The target is the probable molybdenum cofactor guanylyltransferase from Paenibacillus.

Target sequence: MEISGILLAGGASRRMGVNKALLEIGGVPLISNISSELSAVAHTVMISCSEKDKDSDTYRFLGLPIITDTYAGLGPLGGLHAGLSHSQTEWNAVVACDLPFVTKELLQHIFNRAGNAESNVQAIVPVAANGKVQPLLAMYHINVLPSLEAALENRHSRVMEWLQGLNVLYIPEDEFPDSFMNQRDVLLNMNTPDDYQTVVQQASAKQDGNSET

Starting binder: DEQFEFHLGLVVRARRRARRALDRRLAGASEEERRRGRRRLRRFFDRPFAVVHEFFRALSQLERELGQ

Predicted structure:
Amino acid sequence: MEISGILLAGGASRRMGVNKALLEIGGVPLISNISSELSAVAHTVMISCSEKDKDSDTYRFLGLPIITDTYAGLGPLGGLHAGLSHSQTEWNAVVACDLPFVTKELLQHIFNRAGNAESNVQAIVPVAANGKVQPLLAMYHINVLPSLEAALENRHSRVMEWLQGLNVLYIPEDEFPDSFMNQRDVLLNMNTPDDYQTVVQQASAKQDGNSET
Amino acid sequence: DEQFEFHLGLVVRARRRARRALDRRLAGASEEERRRGRRRLRRFFDRPFAVVHEFFRALSQLERELGQ
């Protein structure tokens, strides 16, 4: 079964004062790493971003389709809607640009749960040990689109409120294979300059192990 | 969102404790027996996650109806 990948690149830069999607980790822009991992499991990958970023060619270097929101100014739900509206697959992988350690193995695990889910399941969503829900590291069935459009038409932009109206299968983080390097690493959200410093330090430790040539 | 995630966290941590207890009980077991045990654990805990989700969905709906 083929899936589409939707990489959400809209709006993330304002909280850090810089565009965090372009922050480099090991010399590589964050969005490049995420798009590479997502492209390993998805047949097609599209970048959802602001009109400003599209007009400025901010993500052109990725060589992937760029789409923008019909429902501007409504945060990640607007980007998700744009991606789902362009999707030609039943299941869709959605990844935001604040997940520096997301891997194709994690995405494949989530996708495999979608393939075995009961027919009424509309979303497959990880939950961290502290209870944090990851609605922007998830699988969504295309059939969520009517409820998403209804929310956006009413200018409702809160992801968790929309998610609560869906039939959701949660994946607790300790379900992921032990081969993942530290479960904290794969579900870590990068939101602050301190988070970025932590990410760079953790990435350097991994790269040192691989770079001993 | 805070109360919802708090209750999800309780389920995740309960599952983690049950997994650790299962792993201790099956320490001398075959790899097939351990995999079967982990699958049973997963099926058992799908229900508590669904219950928390449905409870907060119902609570949100009630709050909207009373606020109208």

All structures and binding effects here are computed, and none has been tested experimentally.

## Mutant 1

We begin with F49->L in the binder's second helix, which is expected to enhance affinity. Leucine rests against target Y170 and P172, just as phenylalanine does. Since the partners stay the same, the smaller, still hydrophobic side chain may simply fit these two rings better. We carry L49 forward.

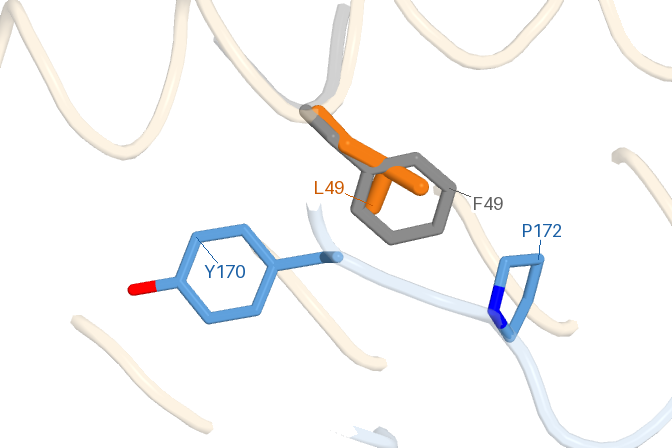
F49->L beside target Y170 and P172, with the old side chain gray, the new one orange and target residues blue. Throughout, dashed lines are the polar contacts of just the one model drawn; only those that persist from model to model count as bonds in the text.

## Mutant 2

Next come D1->E, D46->F and L49->K, together predicted to be strongly deleterious relative to the best design so far. No reliable bound structure emerges, so we must reason from the old contacts. Phenylalanine cannot keep binder D46's salt bridge to target R113, and lysine brings a charge to the ring surfaces of target Y170 and P172. Either could matter more than the conservative change at the binder's first residue.

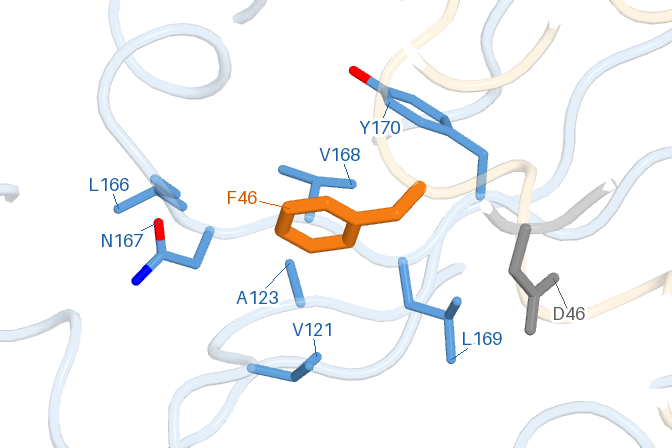
D46->F overlaid on the earlier pose, near target N167, V168 and L169.

## Mutant 3

R15->M, in the first helix, is expected to reduce affinity sharply. Binder R15 lies against target P172 and E175 and holds D174 through a salt bridge and a backbone hydrogen bond. With methionine, the binder cannot be placed with confidence, suggesting that this acidic patch prefers a polar partner.

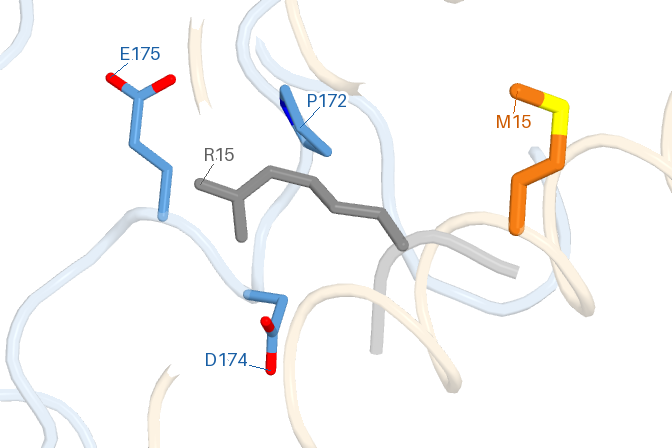
R15->M overlaid on the earlier pose, with target P172, D174 and E175.

## Mutant 4

The combination R19->N, D46->I and H53->F is predicted to be highly deleterious. Binder R19 and D46 give up the charges that pair with target D174 and D178, and with R113, respectively. Phenylalanine keeps a ring at binder position 53 but lacks the nitrogens for hydrogen bonding to target Y170 and the backbone of Q164 and L166. The new arrangement is uncertain, and we cannot apportion the blame.

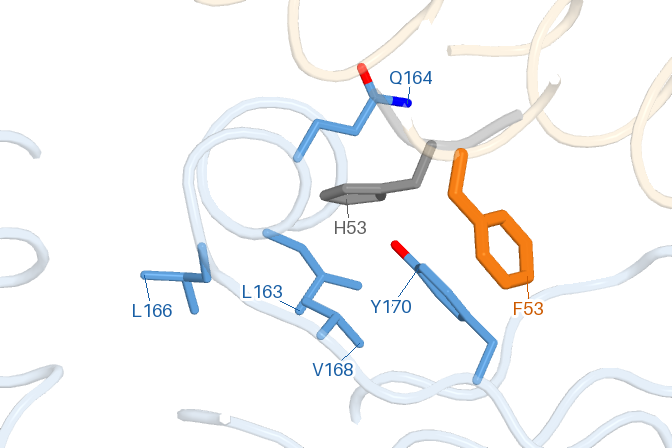
H53->F among target Q164, L166, V168 and Y170.

## Mutant 5

With E5->M, R13->L and R15->M, we expect greatly reduced affinity. The three original residues hydrogen bond to the target backbone at V133, A129 and D174, respectively, which hydrophobic side chains are ill suited to do. No dependable complex results, and R15->M could account for that alone, as mutant 3 shows.

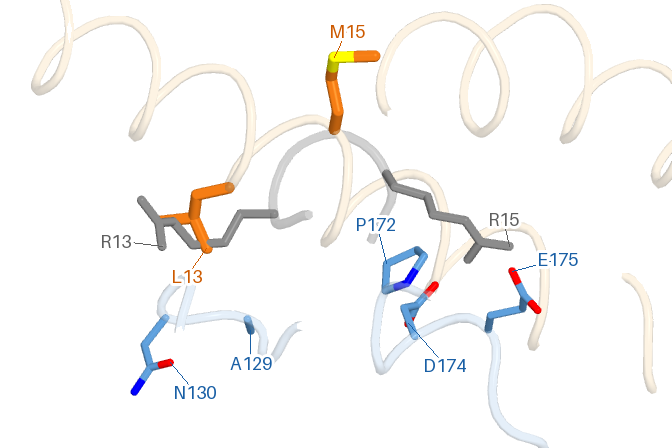
R13->L and R15->M overlaid on the earlier pose, near target A129, P172 and D174.

## Mutant 6

Now take R13->W, R19->N and F56->L, a set predicted to be severely deleterious. The binding mode becomes unclear. Beforehand, binder F56 only grazes target Q164, so the arginines are likelier suspects: tryptophan may fit poorly against target A129, and short, neutral asparagine cannot reproduce the salt bridges to D174 and D178.

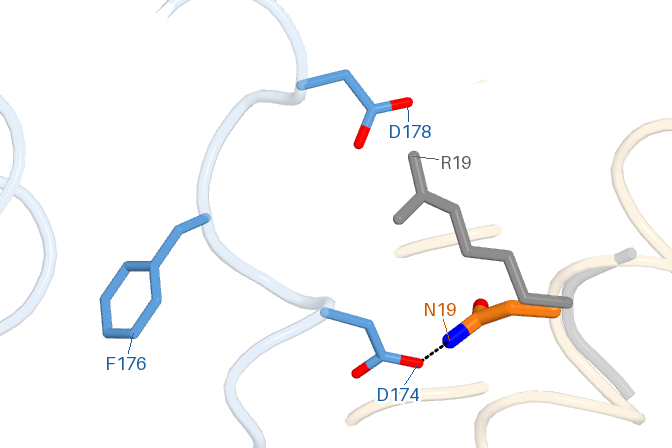
R19->N beside target D174, F176 and D178.

## Mutant 7

On its own, F4->D is expected to reduce affinity substantially. Binder F4 leans on target M160 and Y170, whereas the mutant has no trustworthy placement. Aspartate probably sacrifices hydrophobic contact while putting a charge where water has less access to it.

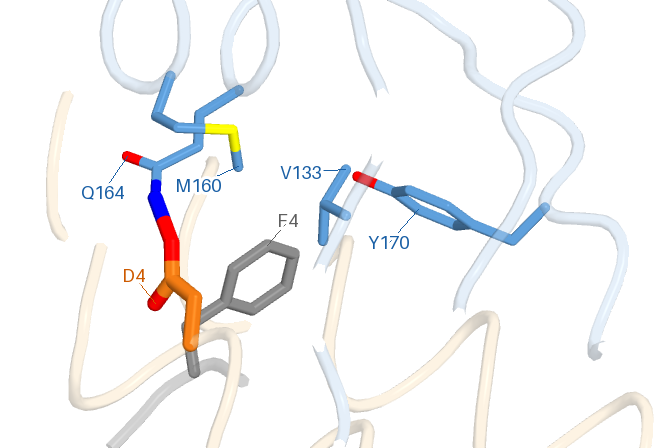
F4->D with target V133, M160, Q164 and Y170.

## Mutant 8

E5->K, R16->Y and D46->P are jointly predicted to be very deleterious. They reverse a charge beside target G131 and remove the charges that pair with target E173 and R113. Proline may also distort the binder's second helix. Without a credible complex, these explanations remain open.

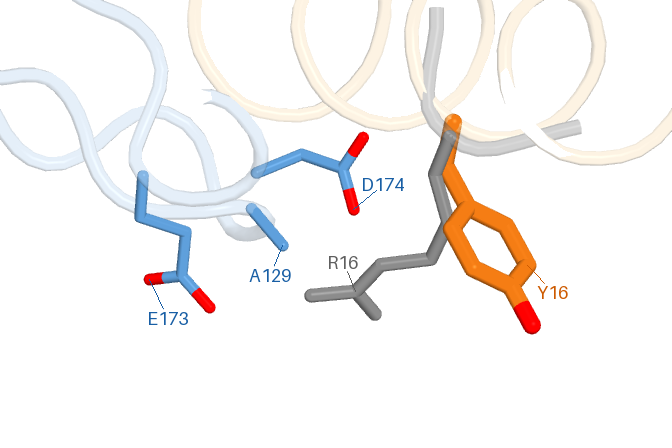
R16->Y overlaid on the earlier pose, near target A129, E173 and D174.

## Mutant 9

Introducing L8->V, D46->E and H53->F is expected to reduce affinity steeply. Valine may fall short of target V127, which leucine touches, and glutamate's extra length may upset the salt bridge to target R113. Binder position 53 again loses its hydrogen-bonding side chain. The new contacts are unresolved, and no replacement is isolated.

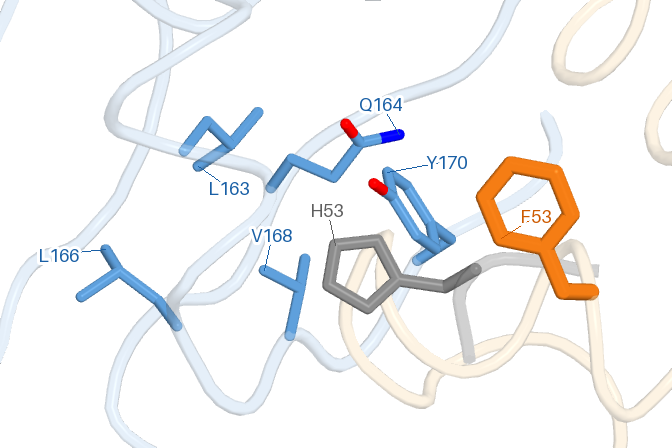
H53->F overlaid on the earlier pose, among target Q164, L166, V168 and Y170.

## Mutant 10

For V12->I, R13->Y and L49->G, the predicted effect is strongly deleterious. Binder V12 nestles among target V127, A129 and P172, where extra bulk may not fit, and tyrosine may lose arginine's hydrogen bond to A129. Glycine leaves no side chain to cover target Y170 and P172, and it tends to loosen helices. The mutant finds no convincing position on the target.

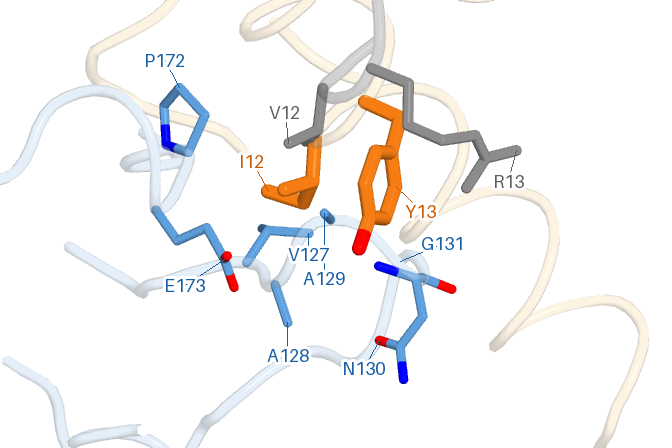
V12->I and R13->Y overlaid on the earlier pose, near target V127, A129 and P172.

## Mutant 11

We turn to E5->V, A18->L and G37->A, which together are predicted to be beneficial. Valine still touches target G131 but loses glutamate's hydrogen bond to the V133 backbone. Binder F4 also loses contact with target Y170, and binder R16 its salt bridge to target E173, so the contacts do not explain the gain.

Binder positions 18 and 37 have no lasting target contact before or after. Leucine might improve internal packing, and alanine favors a helix more than glycine does. All three replacements join the best design so far.

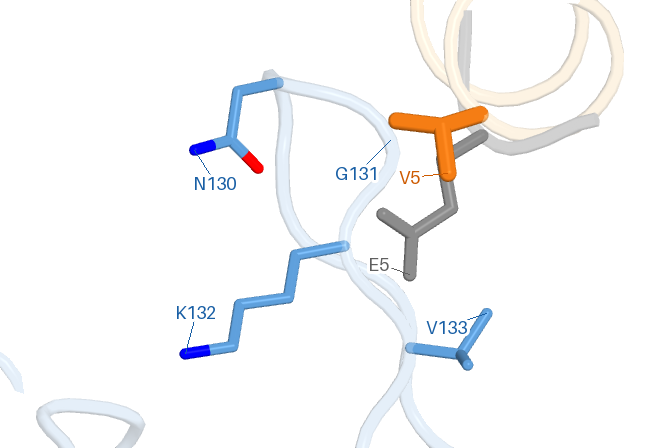
E5->V beside target N130, G131, K132 and V133.

## Mutant 12

Adding V5->R, R15->H and Q68->L is expected to enhance affinity. Where valine touches only target G131, arginine stretches along N130, G131 and K132 and hydrogen bonds to the N130 backbone. Binder H15 gives up the salt bridge to target D174 but sits against P172, D174 and E175.

Nearby, binder R16 gains salt bridges to target E173 and D174, while binder R19 trades its D174 salt bridge for a backbone hydrogen bond. The acidic patch thus still has positive partners, which may help it accommodate histidine. Binder position 68 remains without steady contact. We keep all three replacements, though we cannot credit any one.

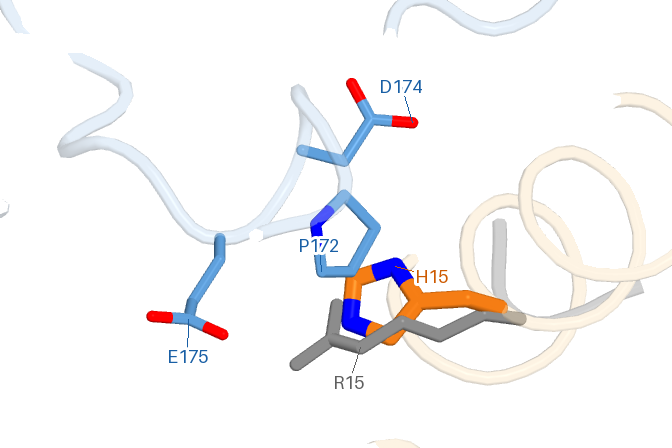
R15->H with target P172, D174 and E175.

## Mutant 13

R5->Q, R16->K and L49->S are predicted to be highly deleterious as a group. Glutamine has less reach along the target's N130 loop, and lysine may not span E173 and D174 as arginine does. Small, polar serine offers little to target Y170 and P172. These are inferences, since the mutant's placement is unreliable.

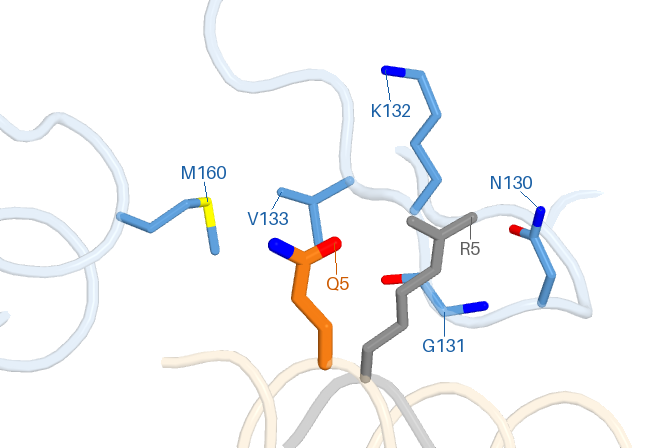
R5->Q near target N130, G131 and K132.

## Mutant 14

Here H15->R, R16->K and L49->F are expected to reduce affinity greatly. Two replacements restore starting residues, yet no well-defined complex emerges. Mutant 1 already favors leucine against target Y170 and P172, and lysine may engage target E173 and D174 less well, but the old contacts do not fully explain so large a drop.

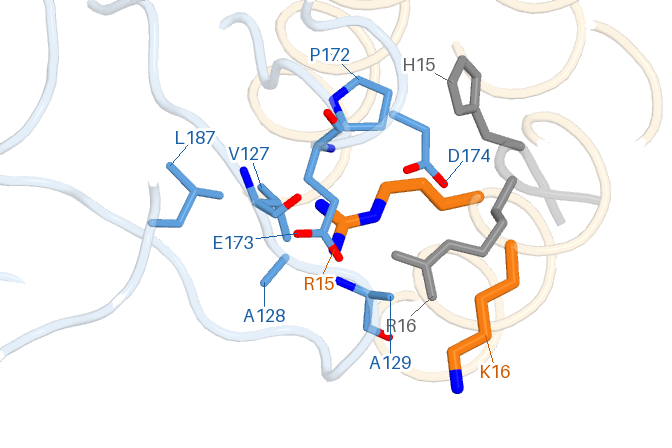
H15->R and R16->K overlaid on the earlier pose, near target P172, E173 and D174.

## Mutant 15

The single replacement R38->E is predicted to be roughly neutral. Neither side chain at this second-helix position steadily touches the target, which probably explains why the charge reversal is tolerated. The best design so far keeps R38.

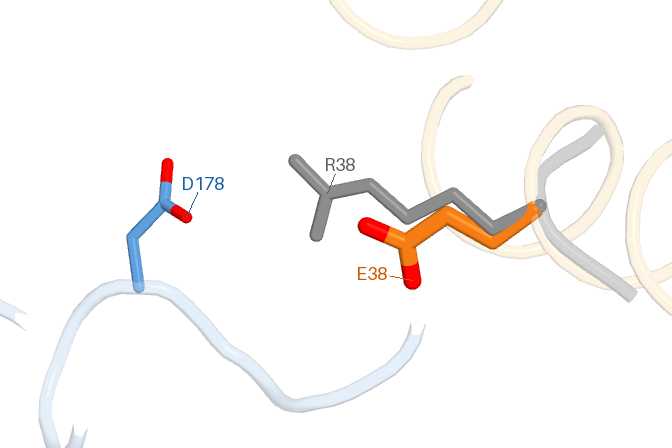
R38->E shown with target D178.

## Mutant 16

Combining L8->Y, R42->D and R57->T is expected to reduce affinity drastically. Tyrosine may crowd target V127, and threonine probably cannot reach the target L166 backbone as arginine does. Aspartate at binder position 42 might relieve repulsion from target R113, but would also lie near acidic E175. The bound geometry is too uncertain to separate these effects.

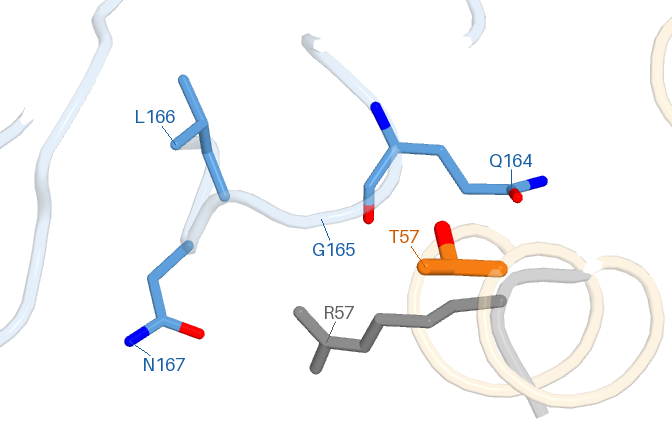
R57->T overlaid on the earlier pose, with target Q164, G165, L166 and N167.

## What the target wants

The best design overall is mutant 12, predicted to bind far better than the start. It carries E5->R, R15->H, A18->L, G37->A, F49->L and Q68->L.

Final binder: DEQFRFHLGLVVRAHRRLRRALDRRLAGASEEERRRARRRLRRFFDRPLAVVHEFFRALSQLERELGL

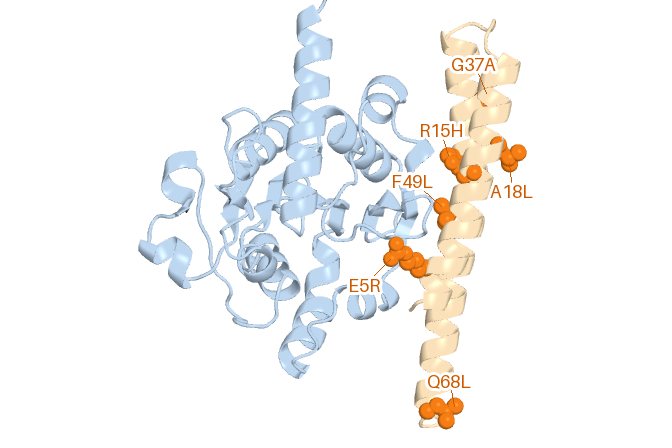
The final complex, with the target pale blue, the binder pale orange and side chains that differ from the start as orange spheres.

The predictions favor a center of moderately sized hydrophobic side chains, with binder L8, V12 and L49 covering target V127, Y170 and P172. Leucine at 49 is the only gain traced to a single replacement.

Around that center, they favor polar partners. Binder R5 and R13 hydrogen bond to the target's A129–N130 backbone. Binder H15, R16 and R19 meet the target's acidic stretch from E173 to D178, while binder D46 pairs with target R113. Binder H53, R57 and S60 supply hydrogen bonds around target Q164 and L166.

The clearest changes to avoid are aspartate at binder position 4, although F4 is not a steady contact in the final model, and methionine at 15. Combined replacements also caution, less directly, against charged or tiny residues at 49, phenylalanine at 53, and replacing D46 or the arginines at 13, 16 and 19.